# Reading a Binder Interface on Lipid A Deacylase, Edit by Edit

The surface at stake is a patch of neighbouring strands with loops at its edge, on lipid A deacylase from Variovorax, an enzyme that removes a fatty acyl chain from lipid A. A 64-residue minibinder covers this patch. Every structure and binding outcome described here comes from a structure prediction model, not from a laboratory measurement.

Target sequence: MHNNRMTMAAVLLALAATGATAQTLADASPAIYVEGGQTLHGSANSDMAGIGVMLPWPSVAGWQGSGRSFYWDLFASQWRGPLNGDRRSIAQIGAIATWRYRFDGGASPWFVEGGIGVSVMDRLYQTDDRGFSTAFQFTEAIGAGYSFGANGRHELSLRLQHFSNAGIKKPNPGENFVRLRYAYRF

Starting binder sequence: LLLFILNNPKLISFLFKDFIKSVVFDLQDIERVFGPSGPVTKAKNFFREVYRIFFGDESELDDN

Modelled complex:
Amino acid sequence: MHNNRMTMAAVLLALAATGATAQTLADASPAIYVEGGQTLHGSANSDMAGIGVMLPWPSVAGWQGSGRSFYWDLFASQWRGPLNGDRRSIAQIGAIATWRYRFDGGASPWFVEGGIGVSVMDRLYQTDDRGFSTAFQFTEAIGAGYSFGANGRHELSLRLQHFSNAGIKKPNPGENFVRLRYAYRF
Amino acid sequence: LLLFILNNPKLISFLFKDFIKSVVFDLQDIERVFGPSGPVTKAKNFFREVYRIFFGDESELDDN
């Protein structure tokens, strides 16, 4: 028992040292990701699963250097929500412009990011709680994450993502997901 | 289309406002259904304060 605490501390220090690589963490490399999540309201919550690609780009709006990076996020997802005693699915594709800041001027394994984008569904989203009036939806996401492994090529992030049509058509109740993403940088 | 959005500060501001408001409403809905809890109430108050800082007035959060 005595050695377990020192062994775990040594493992945690090794993981922290591995995650704290100073060399260009893989923010400039393309990635693939999977993610899953759940909506954030009192009843009739939906879940989702999604996949995507992250395509780094030199800069958008001058966001470059000192831990700052930019990528296009192209994704496909499925939402499943309760409707009339059943689970109703929709499919969605979209694209998100994403700005990332990696702490310590780019040396930290920790990062935050935010993005804005668009999406389209194969049919109108409907649950016992709400329904969208358009298949087109704007989306915004914020997230925080941690890179690990060789060159920081594994990423795990927790995300809050919103969908709405900006009032193009009513009703526009919107939807918010809490999502967990695993990404692999090539 | 994304480039149009990115060059439209009024649209970006509206979308951010809608996002924060929607999160507050969802957290209020959790409180309505399940009663207040420390973490949910703290999250709600955090996003209400974000709304107040950027948009100046929490009264819209009570109307919807």

Much of the target's patch is greasy: Trp72, Ala95, Ala97, Ile116, Val118, Phe136, Phe138 and Leu160 all offer nonpolar surface. Polar groups sit among them, including Glu140, His162, Ser164 and Asn176, and the loops add Leu40, His41, Gly42 and Arg130.

The binder meets the patch mainly with two helices. Leu2, Ile5 and Leu6 on helix 1 cover the greasy strands. Helix 2 runs onward from Leu11 through Leu15, Phe19 and Val23 to Asp26, Asp29 and Ile30 near the loops. Each mutant below changes the current lead, which at first is the starting design.

## Mutant 1: glutamine in place of Ser22

Ser22 sits on helix 2 of the binder, and both its backbone and its side chain hydrogen-bond to the target's Asn176. Glutamine is also polar and uncharged, but longer. Does the extra length suit this spot?

Result: a large predicted loss, so the starting design remains the current lead. The model finds no placement it trusts, which leaves no new contacts to read. Polarity is kept, so its loss cannot be the cause, and the reason stays open.

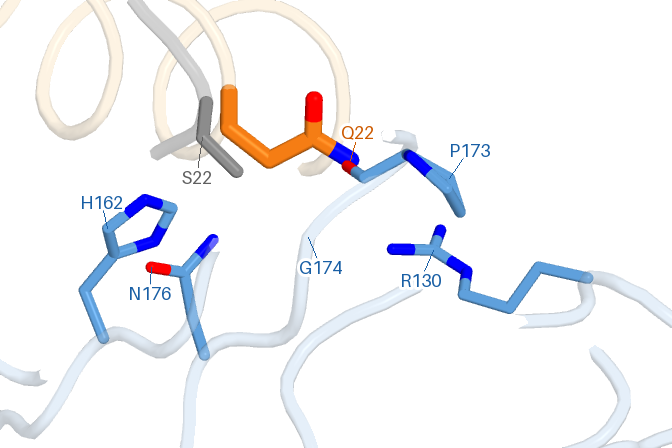
Glutamine in place of Ser22 (orange; old side chain gray), laid onto the earlier design's pose, with the target's Arg130, His162, Pro173, Gly174 and Asn176 in blue. These views use one predicted model apiece and draw its polar contacts as dashes; a bond that most other predictions lack is treated as absent in the text.

## Mutant 2: tyrosine in place of Ser22

The same serine, with the same two links to Asn176, now gives way to a large aromatic side chain that still carries a hydroxyl. Can a ring fit where a small residue was?

Result: predicted binding is far weaker, and the lead does not change. Again no dependable pose emerges. Tyrosine's bulk may be too much for this position, though without a pose that is only an inference.

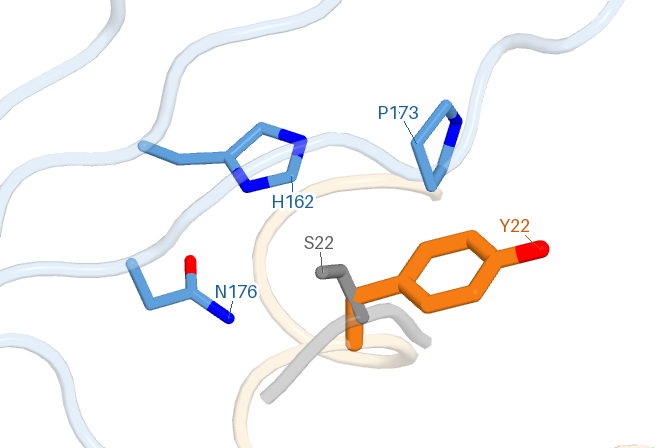
Tyrosine in place of Ser22, with the target's His162, Pro173 and Asn176.

## Mutant 3: phenylalanine in place of Leu2

Leu2 lies at the start of helix 1, against the target's Trp72, Ala95, Gly117 and Val118. Phenylalanine is also nonpolar, but larger and aromatic. What does a wider greasy side chain do here?

Result: a plain predicted gain, and this mutant becomes the current lead. Phe2 keeps all four contacts and adds Ala97. Elsewhere, the binder's Leu15 gains Ala166 while Leu1 lets go of Phe136. The likely reason is that a larger nonpolar side chain covers more of a nonpolar patch.

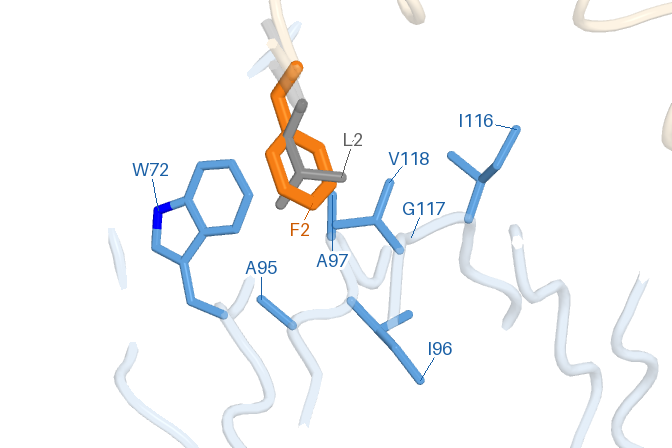
Phenylalanine in place of Leu2, with the target's Trp72, Ala95, Ile96, Ala97, Ile116, Gly117 and Val118.

## Mutant 4: leucine in place of Phe2, glutamine in place of Ser22, aspartate in place of Glu60

Three edits arrive together. The first restores the original leucine where Phe2 now touches Trp72, Ala95, Ala97, Gly117 and Val118. The second replaces Ser22, with its links to Asn176. The third shortens an acidic side chain at Glu60, in a loop with no steady contact to the target. How does the set fare?

Result: the trio is predicted to diminish binding by a wide margin, and the lead keeps Phe2, Ser22 and Glu60. No reliable pose is available for any of the three. Glutamine at position 22 also fails alone in the starting design, which makes it a suspect, but this mutant cannot assign the blame.

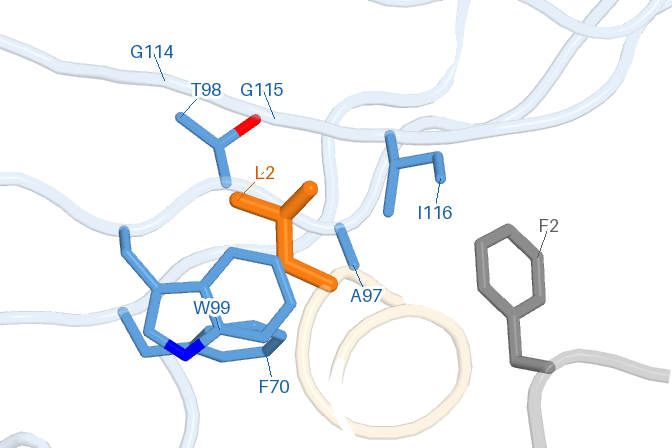
Leucine in place of Phe2, laid onto the earlier design's pose, with the target's Phe70, Ala97, Thr98, Trp99, Gly114, Gly115 and Ile116.

## Mutant 5: tyrosine in place of Phe16

Phe16 is on helix 2 and makes no steady contact with the target. Tyrosine keeps the aromatic ring and adds a hydroxyl. Is there anything nearby for that hydroxyl to meet?

Result: the mutant is superior by the score, a plain predicted gain, and it becomes the current lead. The side chain of Tyr16 hydrogen-bonds to the target's backbone at Gly115 and Ala141, and the residue also touches Gly115, Glu140 and Ile142. Some links go elsewhere, among them the salt bridge from the binder's Asp26 to Arg130. The new hydrogen bonds, which phenylalanine's side chain cannot make, probably account for much of the gain.

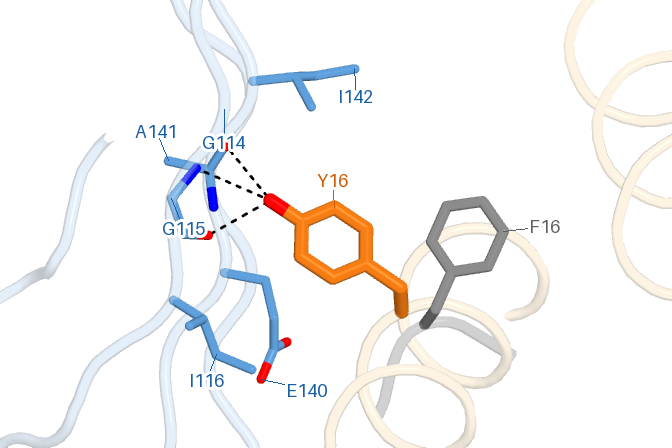
Tyrosine in place of Phe16, with the target's Gly114, Gly115, Ile116, Glu140, Ala141 and Ile142.

## Mutant 6: leucine in place of Phe2

With Tyr16 in place, Phe2 touches Trp72, Ala95, Gly117 and Val118. This edit brings back the original leucine, this time alone. Does the ring still matter?

Result: predicted binding is about level, and Phe2 stays in the lead. Leu2 loses Val118 but holds the other three contacts. Meanwhile the binder's Leu6 gains Trp72 and Ala97, and Tyr16 gains Ile116. These neighbouring contacts may make up for the smaller side chain.

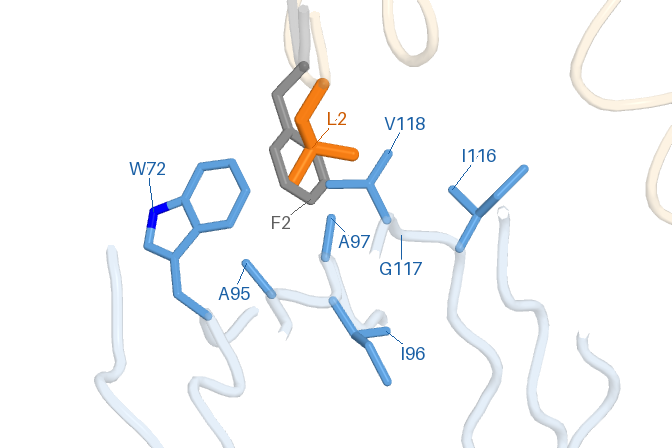
Leucine in place of Phe2, with the target's Trp72, Ala95, Ile96, Ala97, Ile116, Gly117 and Val118.

## Mutant 7: aspartate in place of Ser59

Ser59 sits in a loop near the end of the binder, with no steady contact to the target. Aspartate brings a negative charge. Can it matter from there?

Result: no real change is predicted, and the lead keeps Ser59. Asp59 makes no steady contact either, which fits a position away from the interface.

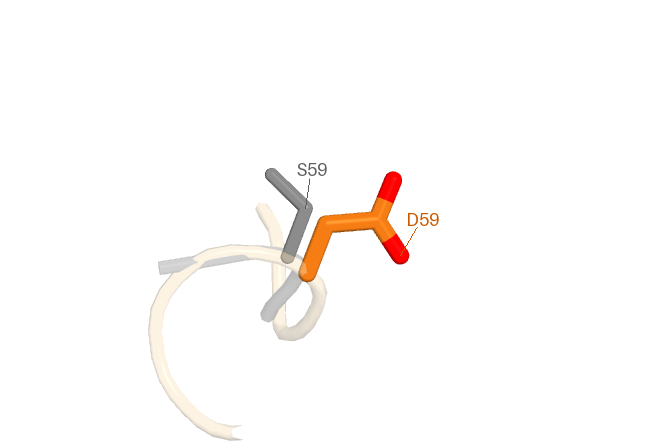
Aspartate in place of Ser59; no target residue is close enough to be drawn.

## Mutant 8: leucine in place of Phe2, glutamine in place of Ser22, aspartate in place of Ser59

This set joins two edits already seen singly in the current lead, at positions 2 and 59, to glutamine at position 22. Phe2 covers its greasy patch, Ser22 holds Asn176 and Ser59 touches nothing. What happens when all three change?

Result: a large predicted loss, and the lead stands. The model offers no trustworthy pose. Since the edits at 2 and 59 each leave the score about level alone, suspicion leans towards glutamine, though a combined effect remains possible.

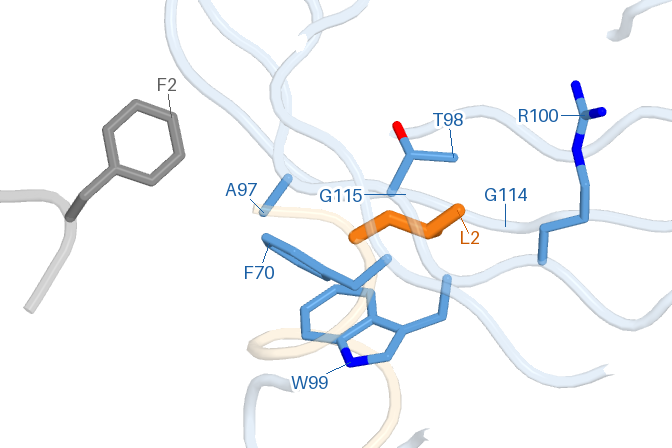
Leucine in place of Phe2, laid onto the earlier design's pose, with the target's Phe70, Ala97, Thr98, Trp99, Arg100, Gly114 and Gly115.

## Mutant 9: arginine in place of Gln28

Gln28 is on helix 2 but makes no steady contact with the target. Arginine is longer and positively charged. Does it find a partner?

Result: the score hardly moves, and Gln28 stays. Arg28 has no steady target contact, so its charge appears to have little to act on.

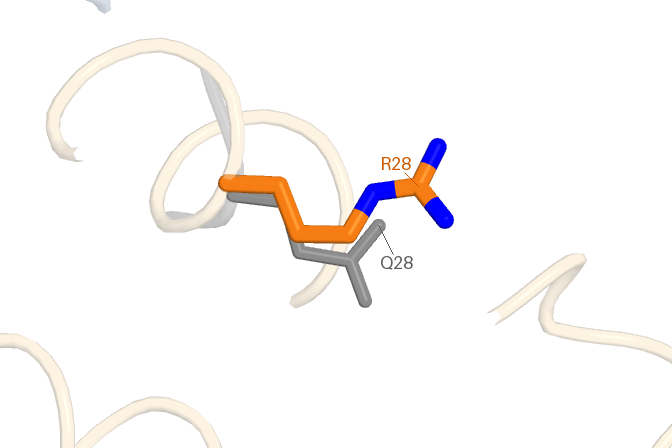
Arginine in place of Gln28; no target residue is close enough to be drawn.

## Mutant 10: tyrosine in place of Leu15

Leu15, on helix 2, touches the target's Ile116, Phe138, Glu140 and Ala166. Tyrosine is bigger and adds a polar hydroxyl. Is this another good place for one?

Result: predicted binding is plainly weaker, and Leu15 is kept. Tyr15 holds the same four contacts, but the binder's Leu1 loses Val118 and Phe136, and Phe2 loses Ala95. The larger side chain may push its neighbours out of place.

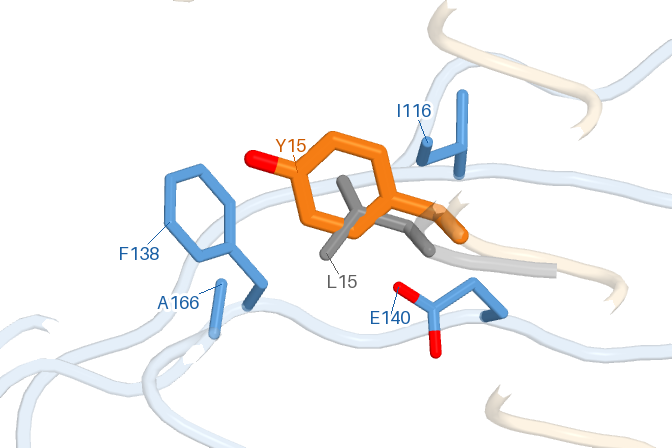
Tyrosine in place of Leu15, with the target's Ile116, Phe138, Glu140 and Ala166.

## Mutant 11: tryptophan in place of Phe19

Phe19 sits in the middle of helix 2, against the target's Glu140, Ala141, Ile142, Leu160 and His162. Tryptophan is a larger aromatic. Would more ring mean more grip?

Result: the mutant is inferior by the score, and by a large margin, so Phe19 stays. Yet Trp19 keeps every old contact and adds a hydrogen bond to Asn176. The visible cost is next door, where Tyr16 loses its contact and hydrogen bond with Gly115. Extra bulk may cause that shift, but the contacts do not fully explain so large a drop.

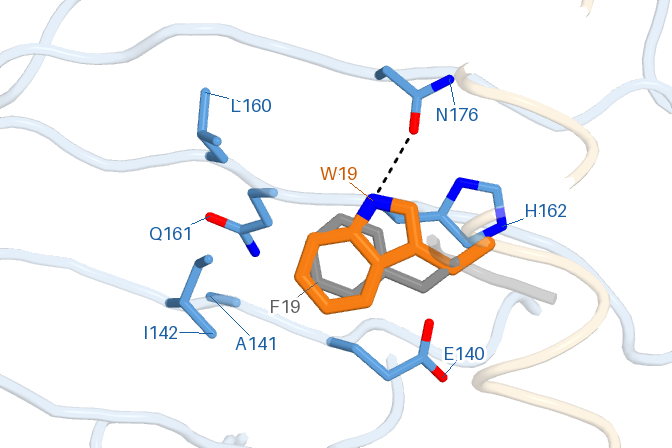
Tryptophan in place of Phe19, with the target's Glu140, Ala141, Ile142, Leu160, Gln161, His162 and Asn176.

## Mutant 12: tyrosine in place of Phe2

Phe2 again faces Trp72, Ala95, Gly117 and Val118. Tyrosine differs from it by a single hydroxyl. Is that enough to matter?

Result: a plain predicted loss, and the lead keeps Phe2. Tyr2 touches only Trp72, and Leu1 loses Phe136. A polar hydroxyl probably sits poorly against this greasy patch, where both leucine and phenylalanine are accepted.

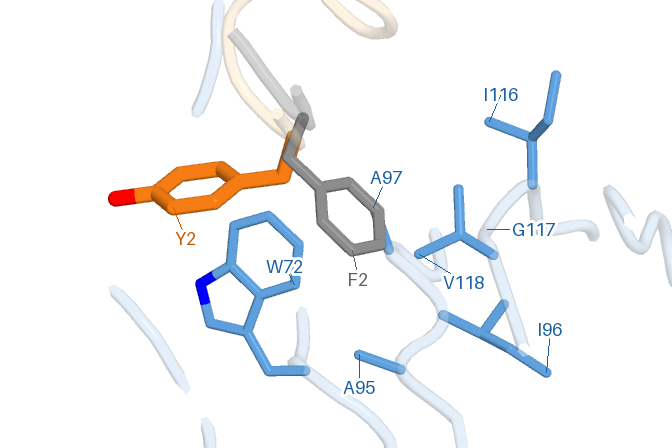
Tyrosine in place of Phe2, with the target's Trp72, Ala95, Ile96, Ala97, Ile116, Gly117 and Val118.

## Mutant 13: lysine in place of Tyr16

Tyr16 bonds to the target's backbone at Gly115 and Ala141 and touches Gly115, Glu140 and Ile142. Lysine is flexible and positively charged, and Glu140 is negative. Could that attraction replace the ring?

Result: the edit is predicted to diminish binding severely, and Tyr16 remains. No credible pose appears. Lysine gives up the aromatic ring and brings a charge to a partly greasy site, and nearby Glu140 is apparently not enough to compensate.

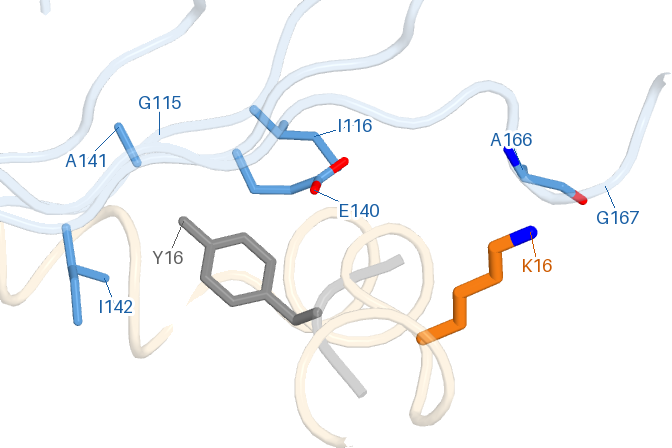
Lysine in place of Tyr16, laid onto the earlier design's pose, with the target's Gly115, Ile116, Glu140, Ala141, Ile142, Ala166 and Gly167.

## Mutant 14: glutamine in place of Val23

Val23, on helix 2, rests against the target's Leu160. Glutamine is longer and polar. Does this spot tolerate polarity?

Result: predicted binding is far weaker, and Val23 stays. The pose is again too uncertain to read. A polar side chain is a poor match for Leu160, which may be part of the reason.

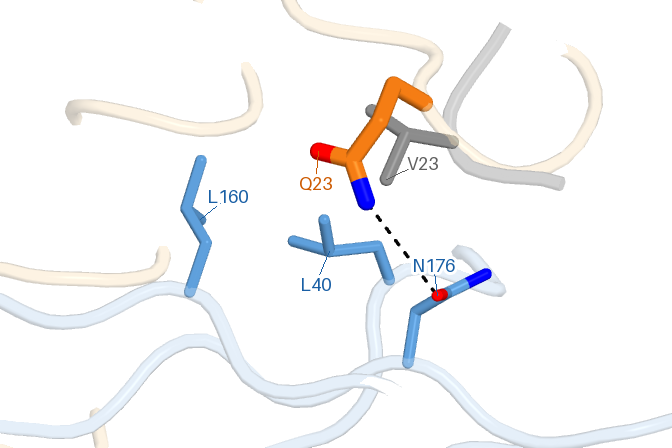
Glutamine in place of Val23, with the target's Leu40, Leu160 and Asn176.

## Mutant 15: tryptophan in place of Ile5

Ile5 sits on helix 1, against the target's Ile116 and Phe138. Tryptophan offers a much larger, mostly nonpolar surface. Is there room for it?

Result: a plain predicted loss, and Ile5 is kept. Trp5 touches Phe138 but not Ile116. Leu1 loses Val118 and Phe136, and Phe2 loses Gly117. The side chain is probably too big for this place.

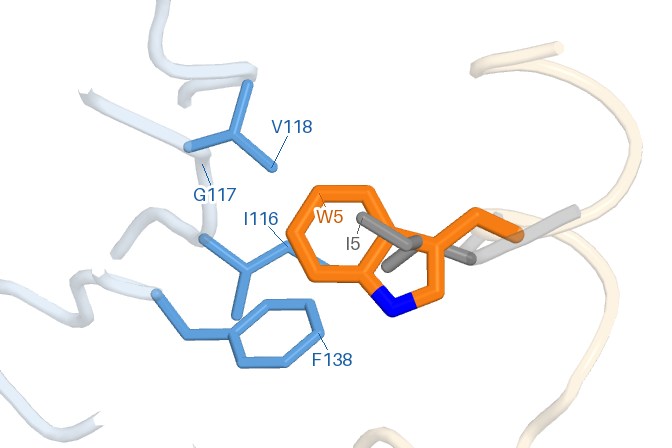
Tryptophan in place of Ile5, with the target's Ile116, Gly117, Val118 and Phe138.

## Mutant 16: valine in place of Ile5

The same isoleucine now becomes slightly smaller while staying nonpolar. Does losing a little bulk cost anything?

Result: the prediction is essentially unchanged, and the lead keeps Ile5. Val5 still touches Ile116 and Phe138. Among its neighbours, Leu6 trades Trp99 for Trp72 and Ala97, and Leu1 loses Val118. A compact greasy side chain seems to be what counts.

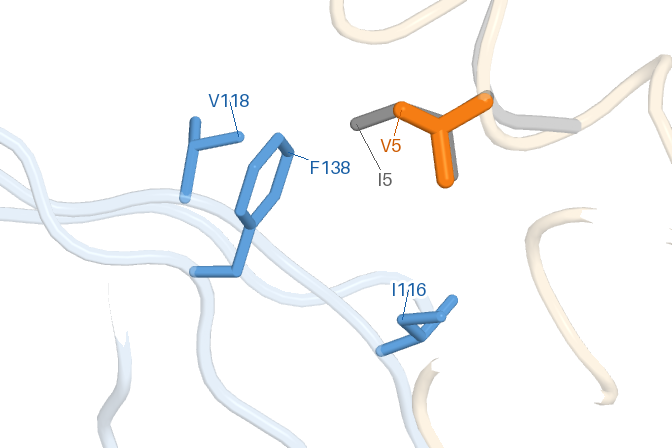
Valine in place of Ile5, with the target's Ile116, Val118 and Phe138.

## Mutant 17: serine in place of Asp18

Asp18 is on helix 2. In the current lead it only grazes the target's His162 and Ser164, although in the starting design it hydrogen-bonds to both. Serine is smaller and has no charge. Is so light a contact expendable?

Result: a large predicted loss, and Asp18 stays. The model gives no firm pose. Losing the negative charge near His162 may matter, but such a slight contact does not explain the size of the drop.

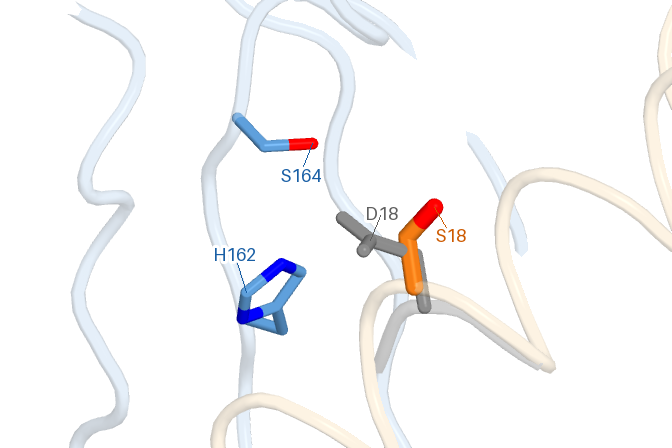
Serine in place of Asp18, laid onto the earlier design's pose, with the target's His162 and Ser164.

## Mutant 18: glutamine in place of Ser22, aspartate in place of Phe25, lysine in place of Phe34

All three edits fall on helix 2. Ser22 holds Asn176 through backbone and side chain, Phe25 has no steady target contact, and Phe34 rests against Gly42. Two greasy residues become charged, and glutamine returns to position 22. How does it do in this company?

Result: the set is predicted to boost binding, a plain gain, and it becomes the current lead. Gln22 now touches His162 and Gly174, and its side chain hydrogen-bonds to the backbone of Pro173 and Gly174. Asp25 touches nothing steadily, and Lys34 only skims Gly42. Glutamine's longer reach plausibly helps, but the edits are not separated, so none can claim the gain.

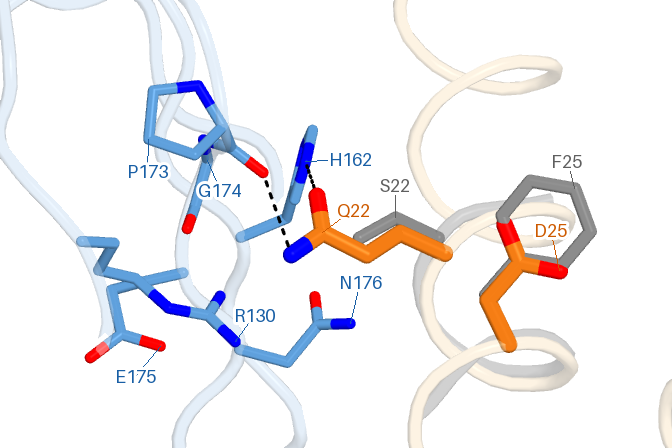
Glutamine in place of Ser22 and aspartate in place of Phe25, with the target's Arg130, His162, Pro173, Gly174, Glu175 and Asn176.

## The final design

The last mutant is the overall best, with a large predicted gain over the starting design. It carries Phe2, Tyr16, Gln22, Asp25 and Lys34.

Final binder sequence: LFLFILNNPKLISFLYKDFIKQVVDDLQDIERVKGPSGPVTKAKNFFREVYRIFFGDESELDDN

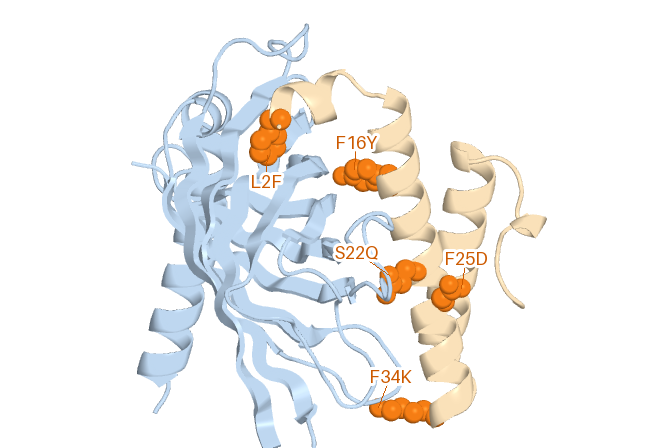
The whole final complex, with the target in pale blue, the binder in pale orange, and the side chains that differ from the start as orange spheres.

## What this target wants from a binder

The predictions favor a greasy face on helix 1. Position 2 wants a nonpolar side chain: phenylalanine beats leucine in the first comparison and matches it in the second, while tyrosine is worse. Position 5 wants something compact, such as isoleucine or valine, not tryptophan.

On helix 2, fit matters as much as greasiness. Leucine at 15 and phenylalanine at 19 are favored over the larger aromatics tried there. Tyrosine suits position 16, where its side chain can reach the target's backbone; lysine does not. Valine at 23 is favored over glutamine, and aspartate at 18 over serine, though the reason there is unclear.

Position 22 calls for caution. Tyrosine fails, and glutamine succeeds only alongside aspartate at 25 and lysine at 34, so those edits are best treated as a set. Nearer the loops, Asp26 and Asp29 make hydrogen bonds to Asn176 and to the backbone of Gly42, which makes them sensible to keep, although no mutant tests them.

Avoid polar groups against the greasy strands, and avoid added bulk where a side chain already fits. Expect little from single edits at positions that never touch the target, such as 28 and 59.